A phenylalanine on a strand is the landmark of this site, an aromatic face that the binder's first helix lies against. Beside it sit a tryptophan and, around both, a scatter of charge: glutamates and an aspartate that invite basic side chains, arginines and a lysine that invite acidic or aromatic ones. The target is an SRPBCC family protein, and the binder is a 63-residue minibinder. Everything said here about structure and binding is computed: models of the complex were predicted and the edits judged from them, with nothing measured at the bench.

Target sequence: MSRPGYGGGDLPAVFPDWSPYQDLESAARAYLRDPDVALEALGGVLRGASVLGFTLERFVNEVNGVWQEVVVCDGSRLILWHGEDVPPTEGPPGSMTSSLRVVPVSTVTEVGCRRRLNRTDSGEIRVDSIDVYLLLTSLDEAPPSEEIVGAPRHDALRFGKTLDDGGAGQIARLEEFARLVASVVGRPML

Starting binder sequence: MDRRFRFVLQIIRRKYGEYEFDEDDEILQELFEELYPEEDKRVMTQASAEAFVEYVIEYYRER

The predicted pose of the binder on its target:
């Protein structure tokens, strides 16, 4: 169900759960609004390379524009696809951008993983959210921006899931992805 | 509350959770109002929201 019947603002923001799917195509088709755009773009970079792990994110901005993200690790690279609706003031209705970033895992200097935990009334520990960050060295060499806003001086890849927008399954899958990346760069999990 | 500011808070919750900024953070508010005043009607994209948050993080790091 790539387009649930949810509308704007006040509806529960639960997208379909991709966490049961172990293959990228099935996960993307279950979760993204535009899986064909994502899969075509990713396929052009992967060119048959193995997908060792992935994570998917999407959310909605203040004018109901959709942001979609797929991150793939093939063992030596992180391949990020972003699809973002063009704001109505900046392009024709229905326009979107499709962007790719390819980051060698050798440029990742730190993998960070932070979980928010809650103790339930029964004493059980529940993971409410997870944040993952990957610090990059090569992007930190960019010249300082002429402006203070819009040109960060430090670059990182950041991902997050909460119970409200991904459920426990997707939180677990993001943690699994972080562990995969950490294992490739040789760092222990937090 | 400016809808763009609400979107920034959503981005912080989703992708910058290790930084415990919230709607009551005075520096976050002041920097937002300076860079995105109400008379400026531009829509905030995902990229510009992330750039703004990164700017706030750097501001705190340099204090």

The phenylalanine is the target's F59, and the tryptophan is W67. In the starting model the binder's F7, I11, R14 and K15, all on helix 1, contact F59. Q46 on helix 3 reaches both F59 and W67, and the loop residues V43 and T45 cover the target's P87. Each candidate below is compared with the running best, which at first is this starting design.

The first candidate carries R4I, F7E and Y16L, all on helix 1. It is expected to be a weaker binder, so the starting design stays. Before the edits, R4 lies against the target's E62, F7 against F59 and N61, and Y16 against R158. The model of the variant is too uncertain to show what replaces them. A likely problem is F7E, which puts a charge where an aromatic ring met F59, but the three edits can't be separated.

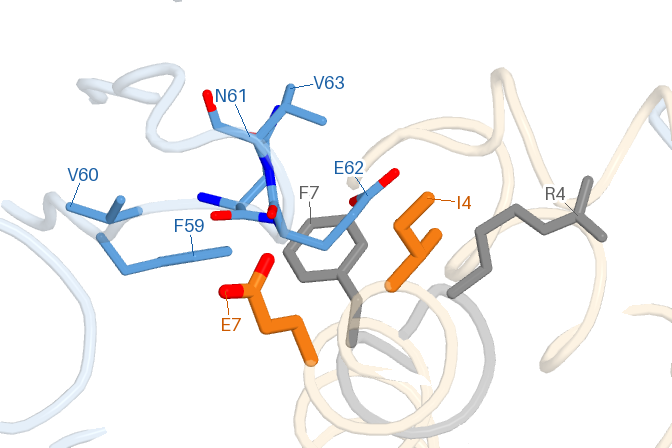
F7E and R4I laid onto the earlier design's pose, near the target's F59, N61 and E62, with the old side chains gray, the new ones orange and the target's residues blue. Throughout, dashed lines are the polar contacts of just the one model drawn; a bond that most other predictions lack is treated as absent in the text.

Next is a single edit, R14S, also on helix 1. The prediction is again a weaker binder, and the edit is dropped. R14 touches F59 and D165, forms a salt bridge with D165, and shares a backbone-to-backbone hydrogen bond with G160. Serine is short and uncharged, so it cannot keep that salt bridge, which probably accounts for at least part of the loss.

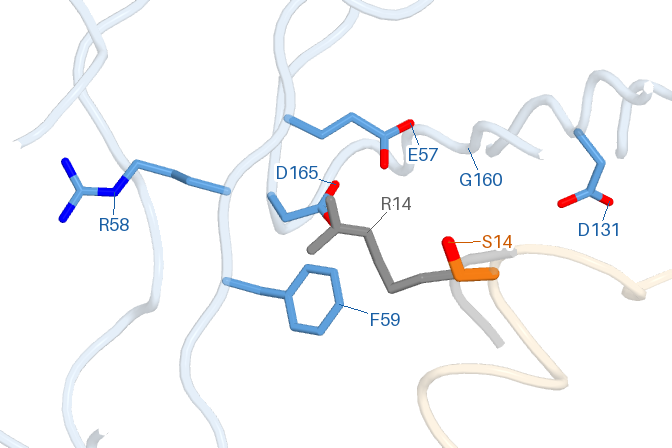
R14S laid onto the earlier design's pose, near the target's F59, G160 and D165.

R4I returns in the following candidate, now with Y36K in a loop and E62D near the end of helix 3. This one, too, is expected to be a weaker binder, and the running best is unchanged. The binder's Y36 and E62 have no lasting contact with the target, whereas R4 sits against the target's own E62. Isoleucine offers no positive charge to that glutamate, a plausible cost, though the other two edits may contribute.

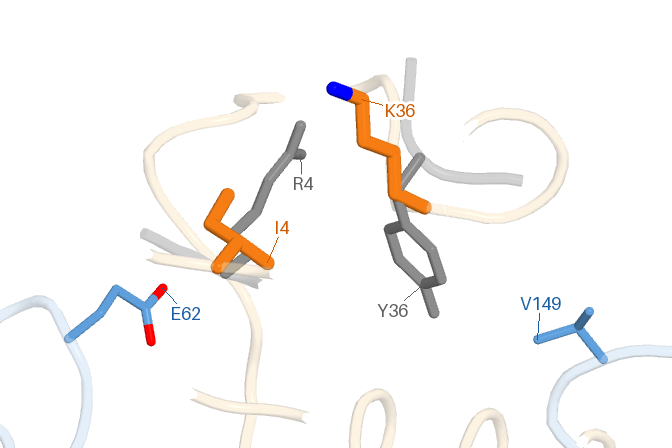
R4I and Y36K laid onto the earlier design's pose, with the target's E62 and V149.

G17Y changes the loop just after helix 1. The candidate is expected to be a weaker binder and is not carried forward. G17 has no side chain to offer; its backbone hydrogen-bonds to the target's R114. Tyrosine brings a large side chain into that close approach, and crowding is a reasonable suspicion, although the variant's own pose is not clear enough to confirm it.

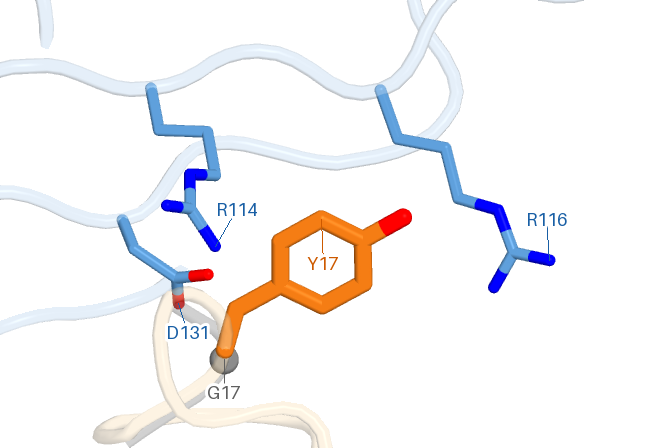
G17Y beside the target's R114, R116 and D131.

The next candidate combines R3Q on helix 1 with A51K and E62M on helix 3. It is expected to bind about as well as the running best, which therefore stays. Q3 still lies against the target's E62, as R3 did. A51 makes only a fleeting contact with G150, which K51 doesn't keep, and position 62 of the binder is free of the target either way. With so little changed at the interface, a level result is unsurprising.

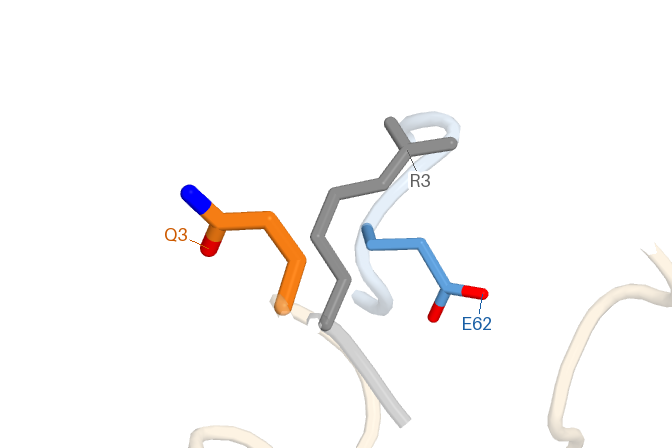
R3Q beside the target's E62.

K15N is tried alone, in the middle of the helix 1 face. It is expected to be a weaker binder, and K15 is kept. The lysine forms salt bridges with two target glutamates, E57 and E69, while its chain lies along F59. Asparagine is shorter and neutral, so it can't make either salt bridge, and that is the likeliest reason for the drop.

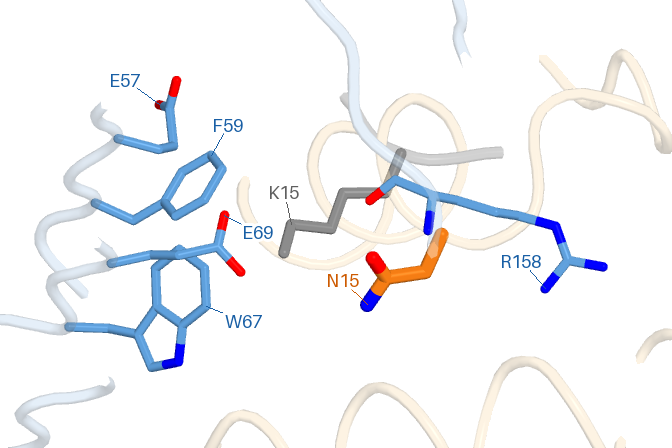
K15N among the target's E57, F59, W67 and E69.

Q46M is another single edit, at the helix 3 position that faces F59 and W67. It is expected to be a much stronger binder and becomes the running best. M46 touches the same two aromatic residues, and the backbone at 46 keeps its hydrogen bond to E84. What changes is the polarity of the side chain: methionine probably suits these rings better than glutamine's amide. Elsewhere F7 also reaches V60, R13 gains a salt bridge with D164, and E18 meets Y133, while K15 loses its link to E69.

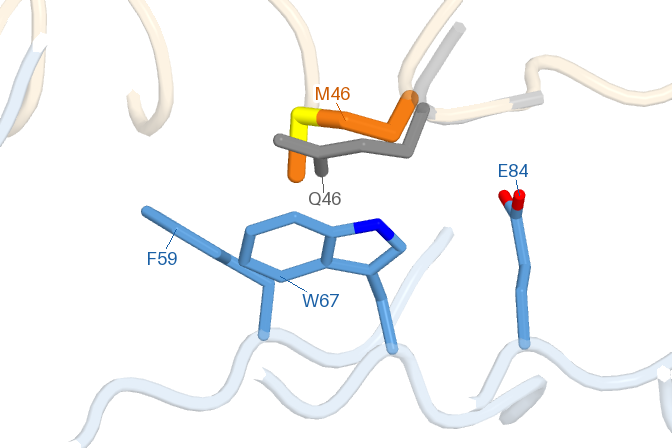
Q46M against the target's F59 and W67, with E84 nearby.

From that design, a candidate takes I11R, Y16H and M46K together. It is expected to be a far weaker binder, and M46 stays. I11 and M46 both lie on F59, M46 also on W67, and Y16 rests on R158. Two of the edits swap nonpolar side chains for charged ones against the aromatic patch, which may well be the main cost. The trial can't say how much each edit contributes.

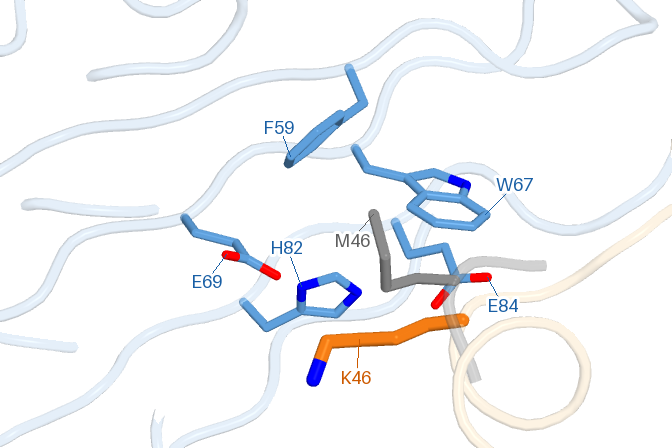
M46K near the target's F59, W67, E69 and E84.

R3W, E18V and M46I come next, spread over helix 1, the loop after it and helix 3. Again the candidate is expected to be a much weaker binder, and none of the three is kept. R3 hydrogen-bonds through its side chain to the backbone of the target's E62, and E18 has a salt bridge with R158 plus a contact with Y133. Neither tryptophan nor valine can supply the lost charge. M46I stays nonpolar, so polarity alone does not account for the result, and the blame cannot be assigned.

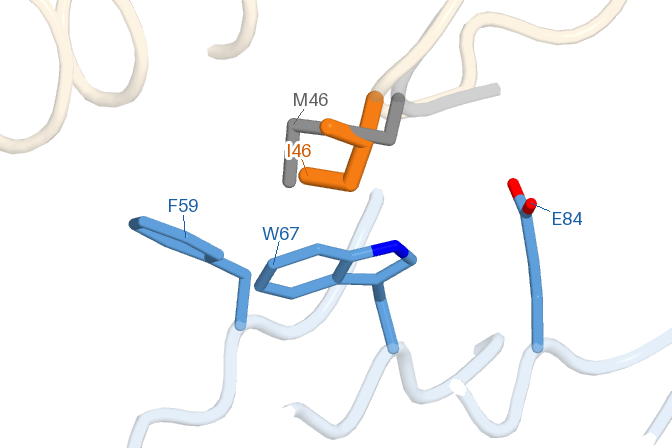
M46I facing the target's F59, W67 and E84.

R13N, on helix 1, is tested by itself. The predicted binding is essentially unchanged, so the running best is retained. The arginine's salt bridge with D164 disappears and N13 finds no lasting partner. The backbone link between R14 and G160 also goes, while K15 regains a salt bridge with E57 and M44 settles on E62. These shifts may offset one another; at the least, the D164 salt bridge does not look essential.

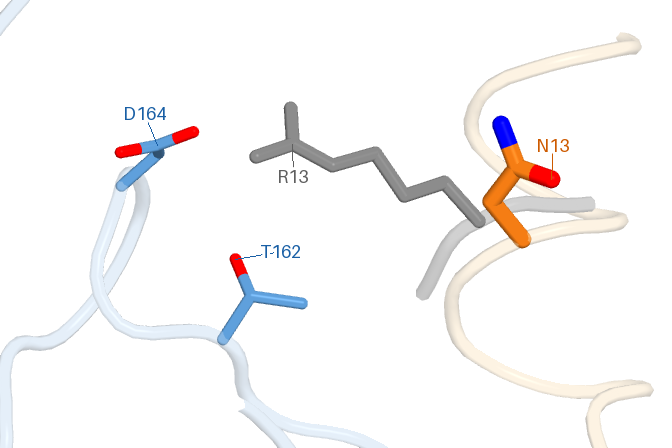
R13N beside the target's T162 and D164.

R42T, V43P and M46E are made together, two in the loop before helix 3 and one on the helix itself. The candidate is expected to be a far weaker binder and is set aside. R42 only grazes E62, but V43 covers V63 and P87, and M46 sits on F59 and W67. Glutamate at 46 would bring a negative charge to the aromatic pair, close to the target's own E84. That is a sensible suspect, not a proven one, since V43P changes the loop too.

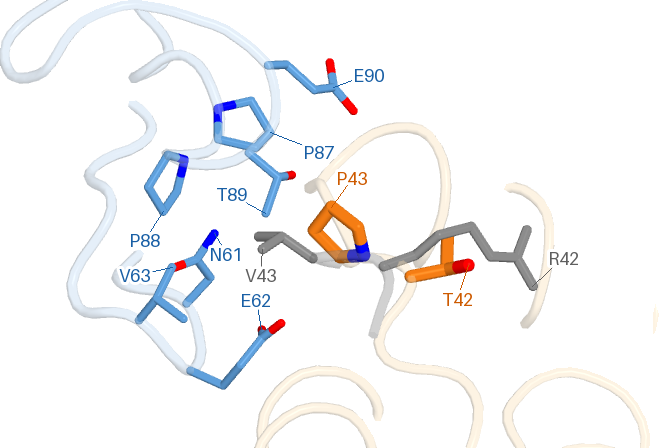
V43P and R42T laid onto the earlier design's pose, near the target's E62, V63 and P87.

Another trio, Q10K, R14Q and Y16F, falls entirely on helix 1. This candidate is expected to be a stronger binder and becomes the running best. K10 still touches F59, and F16 still rests on R158. R14 had a salt bridge with D165 but also sat near the like-charged K161. Q14 gives up that salt bridge, yet hydrogen-bonds to D165 and to the backbone of G160 and touches K161 and T162. Relief from the repulsion may help. K15 now pairs with both E57 and E69, and the credit has to be shared among the three edits.

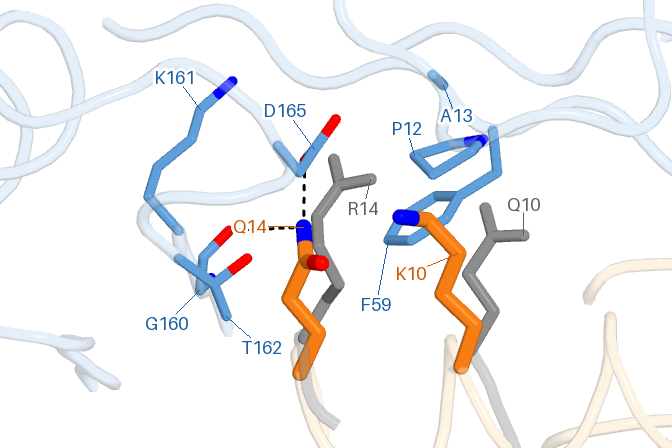
R14Q and Q10K among the target's F59, G160, K161 and D165.

E18M is a lone edit in the loop after helix 1. It is expected to be a stronger binder, and it is carried forward. The contacts don't explain why. E18 had a salt bridge with R158 and touched Y133; M18 does little more than brush R114. Nearby, Y19 leaves R158 for R116, and E20 loses its salt bridge with R114. On paper that is a net loss of charge pairing, so the reason stays open.

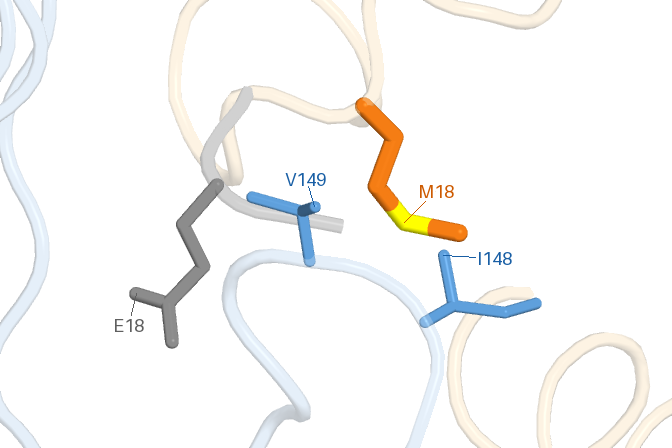
E18M with the earlier binder laid onto the new pose, near the target's I148 and V149.

F7M returns to the helix 1 position that faces the landmark phenylalanine. The candidate is expected to be a far weaker binder, and F7 remains. The phenylalanine touches F59, V60 and N61; M7 holds only N61. K10 also comes away from F59, though Y19 picks up a hydrogen bond to S129. Methionine is nonpolar but lacks an aromatic ring, and the lost contact with F59 is probably what hurts.

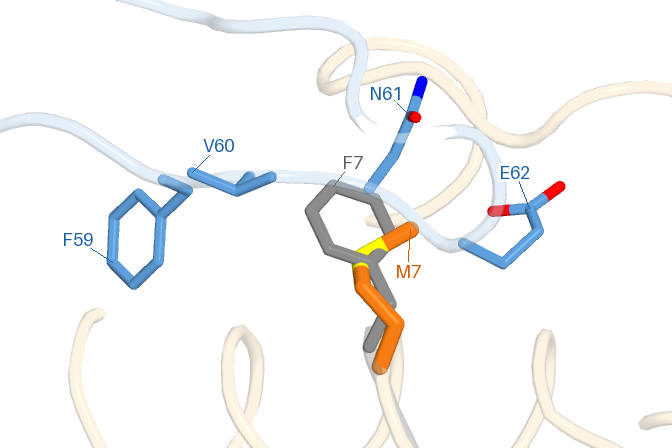
F7M near the target's F59, V60 and N61.

V53W places a large aromatic on helix 3, where valine has no lasting contact with the target. It is expected to be a much weaker binder and is not kept. W53 does gain a contact, with P152, and Y19 meets D131. In exchange, Q14 loses K161, while K15 and F16 both lose R158. The added bulk may be shifting the binder away from its better contacts.

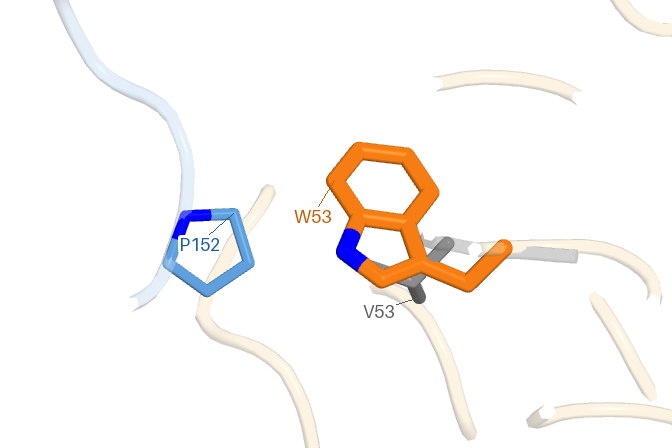
V53W beside the target's P152.

R4M, E20D and I57L go in together, on helix 1, the following loop and helix 3. The result is expected to be a far weaker binder, and the running best holds. Only R4 has a clear role at the interface, against the target's E62; E20 and I57 have no lasting contact. Losing a positive charge beside a glutamate could matter, but the contacts hardly account for so large a drop.

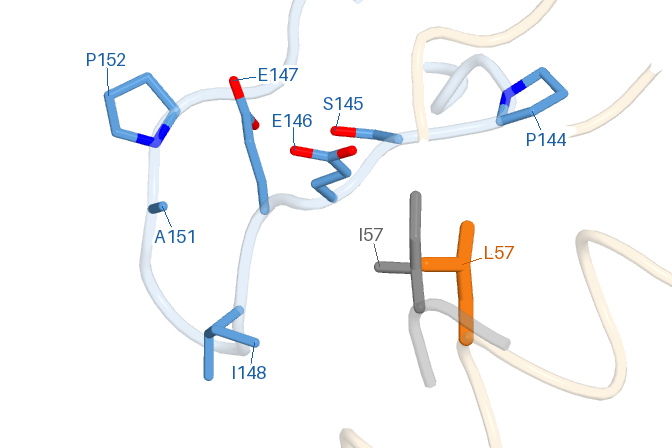
I57L in the region of the target's E147, I148, A151 and P152.

K10F, E20I and M44L form the next candidate. It, too, is expected to be a far weaker binder, and its edits are discarded. K10 touches F59 and forms a salt bridge with D165, while M44 lies on E62 and its backbone hydrogen-bonds to N61 and E62. E20 has no lasting contact. Phenylalanine cannot replace the lysine's salt bridge, a probable part of the cost, though M44L and E20I are not ruled out.

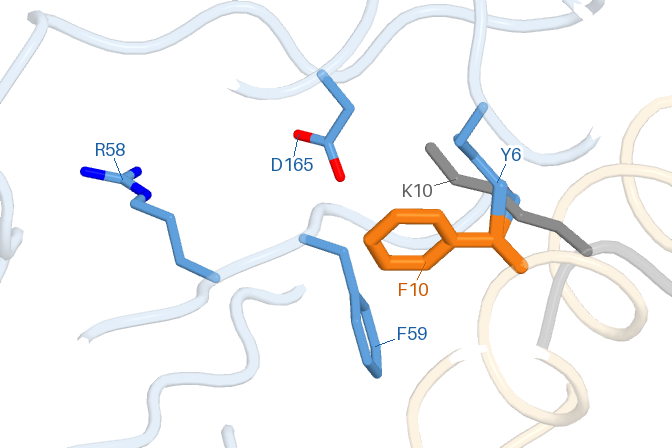
K10F near the target's R58, F59 and D165.

That leaves the design carrying Q46M, Q10K, R14Q, Y16F and E18M as the overall best, expected to be a much stronger binder than the starting one.

Final binder sequence: MDRRFRFVLKIIRQKFGMYEFDEDDEILQELFEELYPEEDKRVMTMASAEAFVEYVIEYYRER

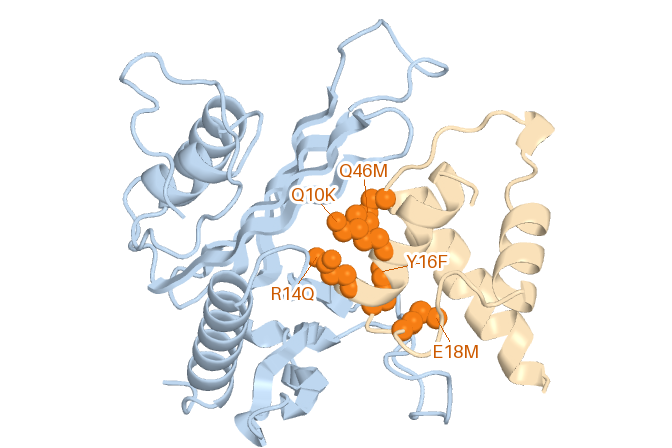
The whole final complex, with the target pale blue, the binder pale orange and the side chains that differ from the start shown as orange spheres.

What this target wants, as far as the predictions go, is a nonpolar core with well-placed charge around it. The core is F59 and W67. Position 7 favors phenylalanine: methionine alone costs a great deal, and glutamate fails in company. Position 46 favors methionine over glutamine; lysine, isoleucine and glutamate there all appear in much weaker combinations, so a merely nonpolar side chain may not be enough.

Around the core, position 15 needs a lysine to answer E57 and E69. Position 14 calls for a side chain that can reach G160 and D165: serine does poorly, while glutamine works within a favorable trio. Lysine at position 10 can pair with D165, and an aromatic at 16 sits well on R158, though neither has been tested alone. At the target's E62, keeping arginine at position 4 is the cautious choice, since every candidate that replaces it is weaker, always alongside other edits. Position 3 seems to tolerate glutamine.

The predictions favor leaving G17 small and position 53 without a bulky aromatic. They also warn against trusting contact tallies alone: E18M improves the outlook while giving up a salt bridge, and V53W gains a contact while making things much worse.